User: The target is a TNase-like domain-containing protein: MYKYKAKLIRVIDGDTIDVMVDLGFDTWVKKRVRLAHIDAYECRTRNKAHKKKGLAAKARLEEVLKEGEEFTLTSLGVGKYGRCIGEVQLSKRYIRNDKYHGKSINEMLVKEGHAKRI
The starting binder is a nanobody: QVQLQESGGGLVQAGGSLRLSCAASGRTSGIIMMAWFRQTPGKEREFVAAIGWPDGMLLYADSVKGRLTISRGNAKNTVSLQMNVLKPDDTAVYYCAARASIGGKLQNYWGQGTQVTVSS

Modelled complex:
């Protein structure tokens, strides 16, 4: 089993977040997570159209991931720079009242046009 | 239901290296993470490093970044902590820990600890 309880520290861009991971033992450890299977535009680019799309993806992720709110992180592996390659499950408030039916935030971003599947 | 046994502690001079090992036994099929913690006199137990058992995710405390390395051992259900460029401040009792799903419940297990002493 590779599912972890986690909380958001901050959104870096539309496919990268910093989180606190609950290891048990009353211990939470910071980890950078790259959202698996998707690619969003970068927020830090000189291409104005790409930057606008990247900031929109980041803003959407900030809207659905509230600081201090617990979520499930599924770790799929280790990627570039030692990042966790992961899927983030939508919070309970989106499961019942959102068309995503408990789907991942990764999938939400693709469906909403903020990221492409890779 | 999971037993943990540390080994490899001892006395080492500053700048030296030491390798700790921890073997898990009992109901080990449910282990999802193994970790190292340490406790110095007068301080609370602090996290050192962890490895996710199914996924291999590595986590380190900032205080040990680049000097201490957690890895799977060659023996089944074994983890190692390679400790390089040791400092007197690394002196502590080092505890192996495991988190396991047993009967659908997450349980925490601790070893008895092994003393590491770094002399100047």
């Amino acid at each position: 089993m590779y599912k972890y309880k986690a909380k958001l520290i901050r959104v870096i861009d539309g496919d990268t977040i910093d989180v606190m991971v609950d290891l048990g033992f009353d211990t939470w450890v910071k980890k950078r997570v790259r959202l698996a299977h998707i690619d969003a535009y970068e927020c830090r680019t000189r291409n104005k159209a790409h930057k606008k799309k990247g900031l929109a993806a980041k803003a959407r992720l900030e809207e659905v991931l509230k600081e201090g709110e617990e979520f499930t992180l599924t770790s799929l592996g280790v990627g570039k720079y030692g990042r966790c390659i992961g899927e983030v499950q939508l919070s309970k408030r989106y499961i019942r009242n959102d068309k995503y039916h408990g789907k991942s935030i990764n999938e939400m971003l693709v469906k909403e046009g903020h990221a492409k599947r890779i | 239901q999971v037993q943990l046994q540390e080994s490899g502690g001892g006395l080492v001079q500053a700048g030296g290296s030491l390798r700790l090992s921890c073997a898990a036994s009992g109901r080990t099929s449910g282990i999802i993470m193994m970790a190292w913690f340490r406790q110095t006199p007068g301080k609370e137990r602090e996290f050192v490093a962890a490895i996710g058992w199914p996924d291999g995710m590595l986590l380190y405390a900032d205080s040990v970044k680049g000097r201490l390395t957690i890895s799977r051992g060659n023996a089944k259900n074994t983890v190692s902590l390679q400790m390089n460029v040791l400092k007197p401040d690394d002196t502590a009792v080092y505890y192996c820990a495991a988190r396991a799903s047993i009967g659908g419940k997450l349980q925490n297990y601790w070893g008895q600890g092994t003393q590491v002493t770094v002399s100047s």
Where do they meet?

Model: The site consists mostly of target strands, plus loop residues M1 and F25. Binder M33, F37, A97, R99, N108 and W110 surround target F25, while binder F47 and L59 cover target L23 and V29. In CDR2, D55 hydrogen-bonds to target Y4 and S75, and M57 lies against target Y4, K31 and C84. Numbering is sequential along each chain, not by an antibody scheme. Every structure and effect on binding here is computed rather than measured.

User: Each step edits the best design so far, the template. What do L58F, S101T and Y109R do?

Model: The modelled interaction stays about the same, so the template is kept. F58 retains the backbone hydrogen bond to target K31 and adds packing against target V78 and G82. The CDR3 edits lose only faint contacts with target M1 and F25.

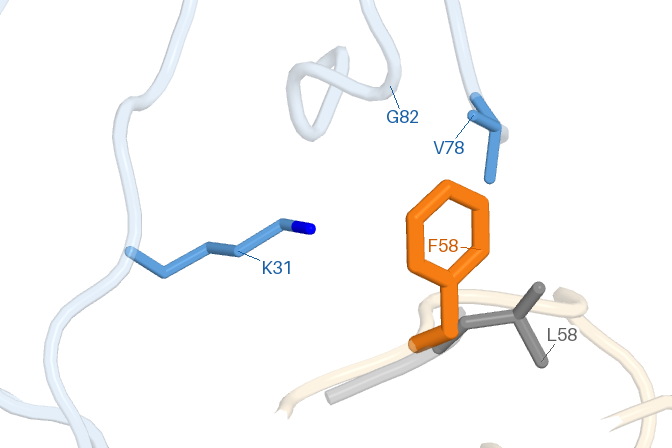
L58F beside target K31, V78 and G82, with the old side chain gray, the new one orange and target residues blue. Here and below, any dashes link polar atoms that lie close in one sampled model; the text follows the consensus of the predictions, so the two can differ.

User: What about A97E and S101R in CDR3?

Model: This variant is expected to be a far weaker binder and is dropped. It has no reliable placement on the target. A97 sits against target F25, where a larger, charged glutamate plausibly fits poorly, but S101R, near target M1, may contribute.

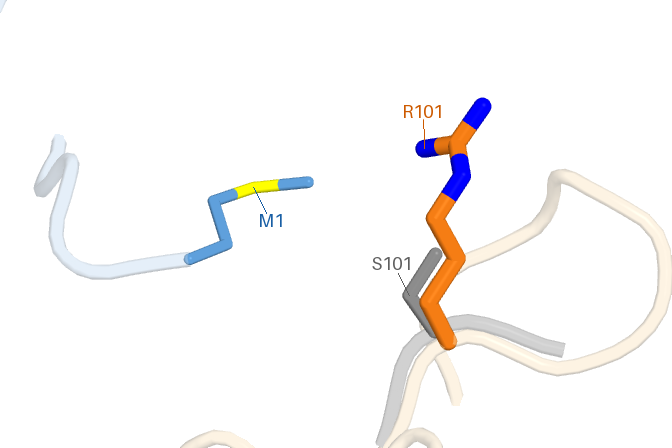
S101R near target M1, with the variant laid onto the template's pose.

User: And I32R with N108Y?

Model: The modelled interaction gets stronger, and this becomes the template. In CDR1, position 32 shifts from target M1 to Y2. In CDR3, Y108 covers target G24 as well as F25, and binder R99 gains hydrogen bonds to the backbone of target D22 and L23. A ring may suit this patch better than a small amide, though neither edit is tested alone.

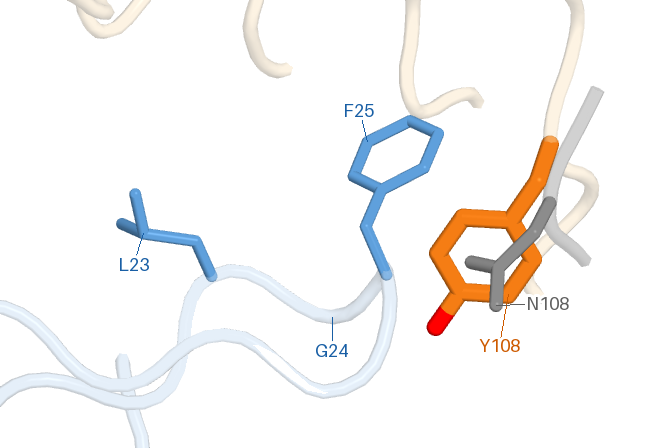
N108Y beside target L23, G24 and F25.

User: How does G52V in CDR2 fare?

Model: It is computed to be unfavorable, so G52 stays. Glycine only grazes target Y4, whereas valine presses against Y2 and Y4. However, binder D55 loses packing on target S75, binder L59 leaves target V21, and binder R99 loses its bond to target D22. The added bulk probably nudges other contacts apart.

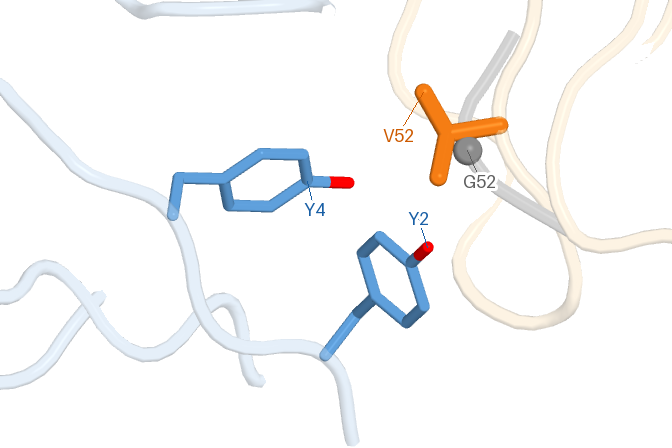
G52V beside target Y2 and Y4.

User: What follows from R99Q, L106Y and Y108W?

Model: The modelled interaction gets much weaker, and the template stands. These CDR3 edits replace the arginine bonded to target D22 and L23, a leucine brushing target Y2, and the ring over target G24 and F25. Losing the arginine's bonds is a plausible cause, but no dependable pose emerges to show it.

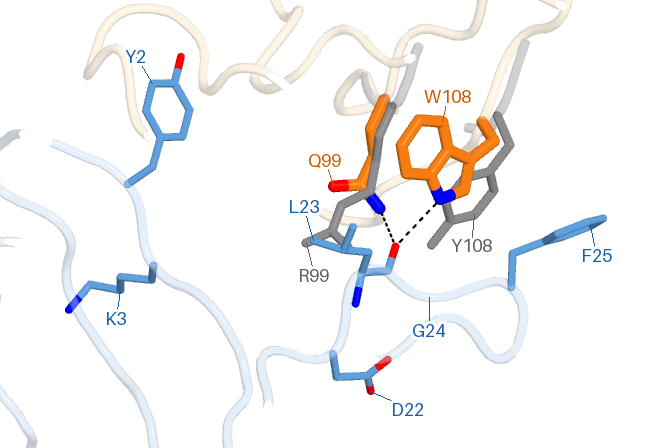
R99Q and Y108W with target Y2, K3 and D22 through F25.

User: What if A97V comes with R99W?

Model: The result is expected to be a weaker binder and is set aside. The nanobody adopts a different pose: V97 has no stable contact, and W99 meets target I9 instead of D22, L23 and F25. Extra bulk around target F25 or the lost hydrogen bonds could explain the move.

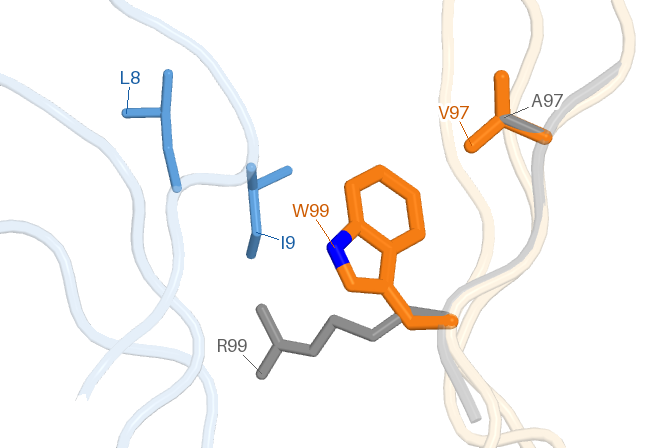
R99W and A97V near target L8 and I9, with the old binder laid onto the new pose.

User: What does L58I do?

Model: It is computed to be about neutral, so L58 remains. The hydrogen bond to target K31 uses the binder's backbone, which probably explains why leucine, isoleucine and phenylalanine all support it.

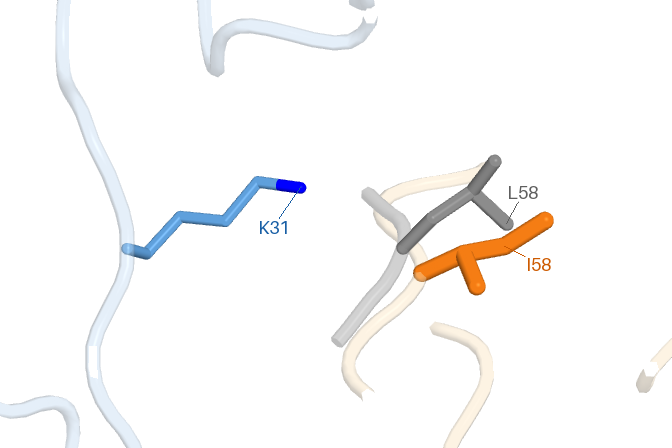
L58I beside target K31.

User: How about P54R, G103R and L106N?

Model: This design is expected to be a stronger binder and becomes the template. The edited residues' contacts do not explain why. R54 only skims target M1 and Y2, where proline rests against Y2, and neither R103 nor N106 holds a contact. Elsewhere, binder M33 and D55 gain packing on target Y4, though M33 leaves target F25 and binder R99 loses its bond to target D22. The benefit may be indirect.

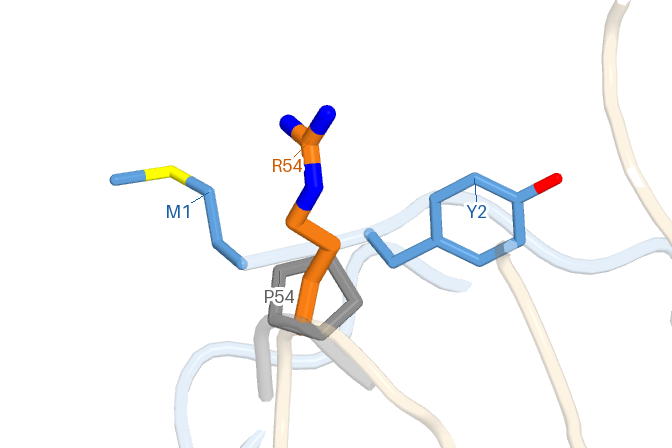
P54R near target M1 and Y2.

User: And M33I in CDR1?

Model: The edit is computed to be favorable and joins the template. Isoleucine keeps methionine's contacts with target Y4 and L23 and adds Y2. A compact, branched hydrophobic side chain seems to fit well among these two rings and the leucine, with less flexibility to lose on binding.

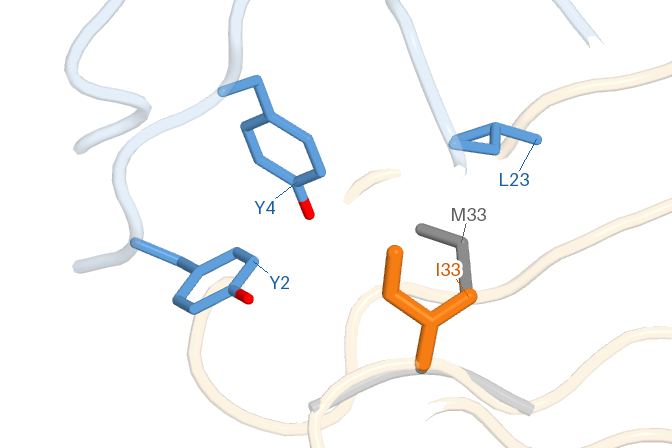
M33I among target Y2, Y4 and L23.

User: What happens with R32V, R54G and Q107A?

Model: The modelled interaction gets weaker, so none is kept. G54 gains a backbone hydrogen bond to target Y2, but V32 hardly reaches that residue, and binder I33 and R99 lose their contacts with it. Position 107 has no lasting contact either way. A looser hold on target Y2 is a likely cause.

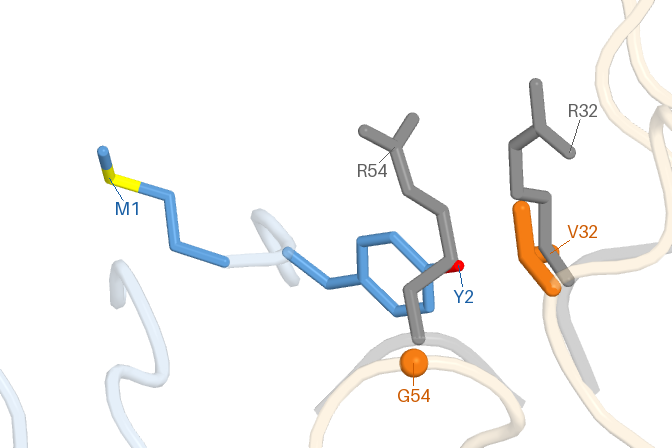
R32V and R54G near target M1 and Y2.

User: What is the effect of Y108F?

Model: The variant is expected to bind about equally well, and the template keeps Y108. Phenylalanine covers the same target G24 and F25, while binder R99 regains its bond to target D22. This suggests that the ring matters more than the hydroxyl.

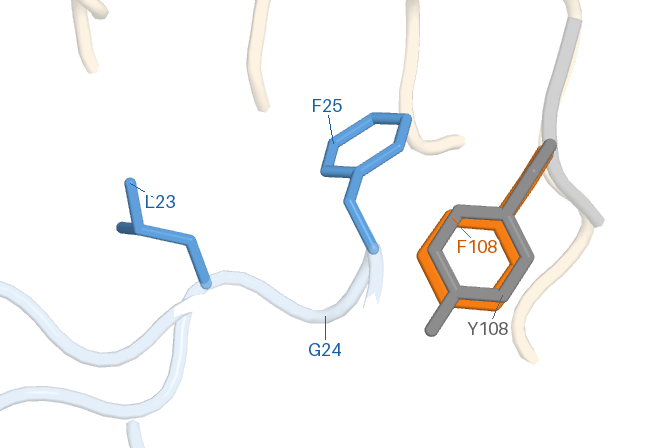
Y108F beside target L23, G24 and F25.

User: How does a step with R32I, R54P and Y108D go?

Model: It is computed to be unfavorable and is discarded. I32 and P54, both starting residues, lie against target Y2, but binder I33 and R99 lose their contacts there. D108 touches target F25 and hydrogen-bonds to its backbone, yet no longer covers G24. That bond apparently cannot offset the combined losses.

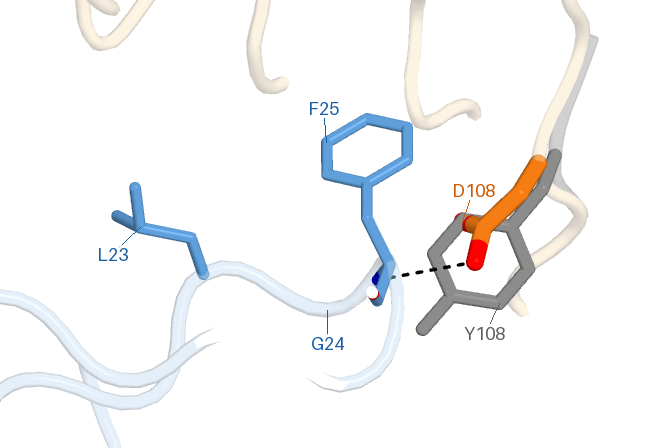
Y108D beside target L23, G24 and F25.

User: What about R32S, A50G and R99D?

Model: The modelled interaction gets far weaker, leaving the template unchanged. S32 still meets target Y2, and G50 loses only a slight touch on target L23. D99 stays against target F25 but lacks arginine's hydrogen bonds to Y2 and the L23 backbone. Aspartate is short and cannot donate to a backbone carbonyl, making R99D the likeliest cause, although it is not isolated.

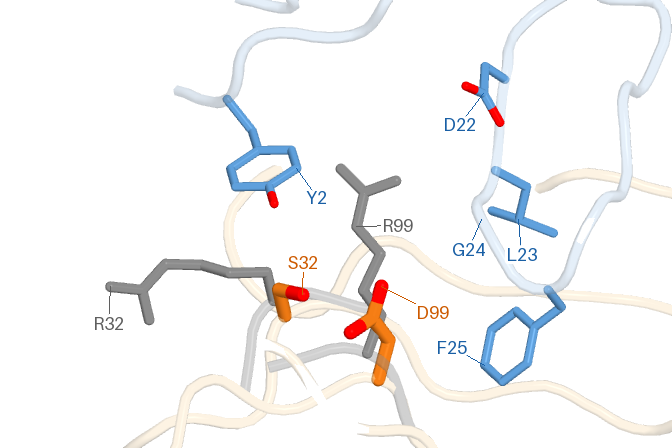
R99D and R32S with target Y2 and D22 through F25.

User: And M57L in CDR2?

Model: The modelled interaction is essentially unchanged, so M57 stays. Leucine meets the same target Y4, K31 and C84, suggesting that a similarly sized hydrophobic residue serves just as well.

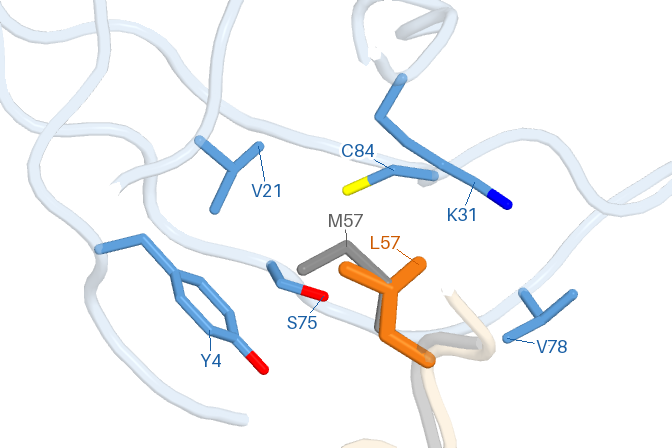
M57L among target Y4, K31 and C84.

User: What do R54F, G56I and M57W do together?

Model: They are computed to be strongly unfavorable and are not carried forward. Positions 54 and 56 still only graze target M1 and V78, respectively. W57 keeps methionine's contacts and adds target V21, L73 and V78, but binder D55 loses packing on target M1 and Y2, and binder L59 leaves target V21. The bulkier loop may displace its own useful contacts.

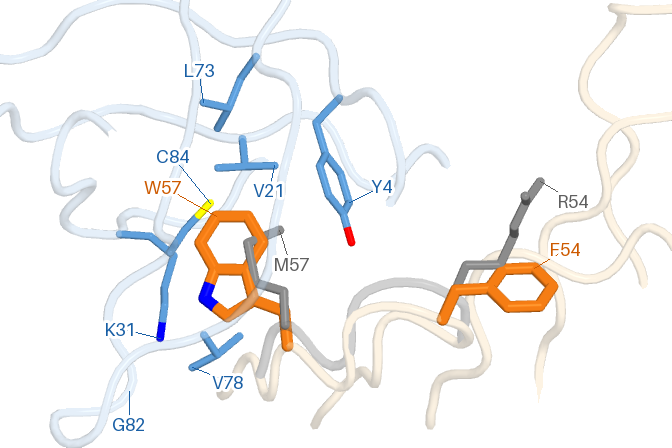
M57W and R54F with target Y4, V21, K31, L73, V78 and C84.

User: How do I33Y and L59S fare?

Model: This variant is expected to be a much weaker binder, and the template holds. Y33 hydrogen-bonds to the backbone of target L23 and reaches F25, but gives up Y2 and Y4. In CDR2, S59 retains only target V29, losing V21, L23 and K31. A salt bridge from binder D62 to target K30 also disappears. Both edits plausibly disrupt hydrophobic packing.

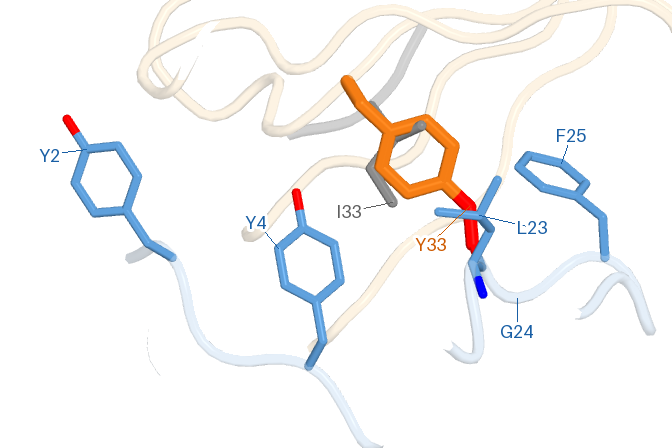
I33Y with target Y2, Y4, L23, G24 and F25.

User: What does L59D do alone?

Model: The modelled interaction gets weaker, so L59 is retained. Aspartate keeps target V29 and forms a salt bridge with target K31, but loses V21 and L23, and the bridge from binder D62 to target K30 breaks. Pairing with a nearby lysine seems a poor trade for covering this nonpolar patch.

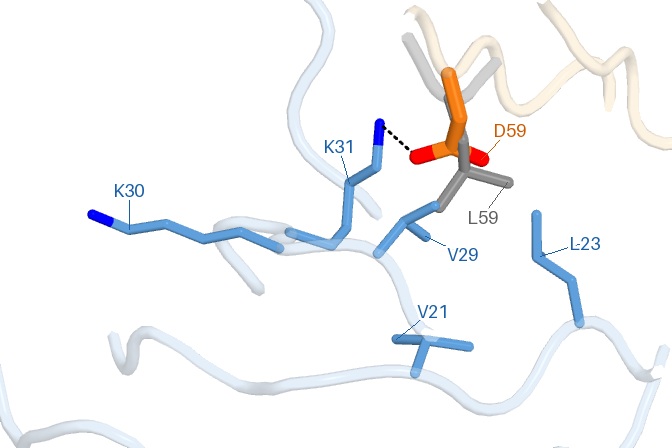
L59D with target V21, L23, V29, K30 and K31.

User: Which design comes out best overall?

Model: The template carrying I32R, M33I, P54R, G103R, L106N and N108Y is expected to be a far stronger binder than the start, and its interface is predicted with confidence. Its sequence is: QVQLQESGGGLVQAGGSLRLSCAASGRTSGIRIMAWFRQTPGKEREFVAAIGWRDGMLLYADSVKGRLTISRGNAKNTVSLQMNVLKPDDTAVYYCAARASIRGKNQYYWGQGTQVTVSS

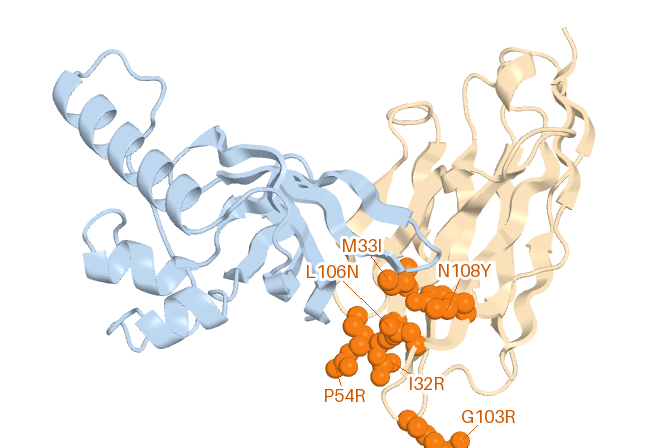
The whole final complex, with the target pale blue, the binder pale orange and side chains that differ from the start as orange spheres.

User: What does this target want from a binder?

Model: The predictions favor enclosing target F25 with binder F37, W110, a small A97 and a tyrosine or phenylalanine at 108. They favor arginine at binder 99, which bonds to target Y2 and the L23 backbone. Every variant replacing it is predicted to be weaker, though each carries other edits.

Along the target's strands, they favor nonpolar cover from the binder: isoleucine at 33, F47, methionine or leucine at 57, and leucine at 59. Binder R32 rests on target Y2. The polar links run from binder D55 to target Y4 and S75, from binder D62 to target K30, and from the backbone of the tolerant binder position 58 to target K31.

They argue against valine in place of binder G52, several bulky additions to CDR2 at once, and short polar residues at 59. Acidic residues around target F25 also look unfavorable, though they appear only alongside other edits. A new contact tends not to help in these models when it costs the existing packing on target Y2, Y4 or L23.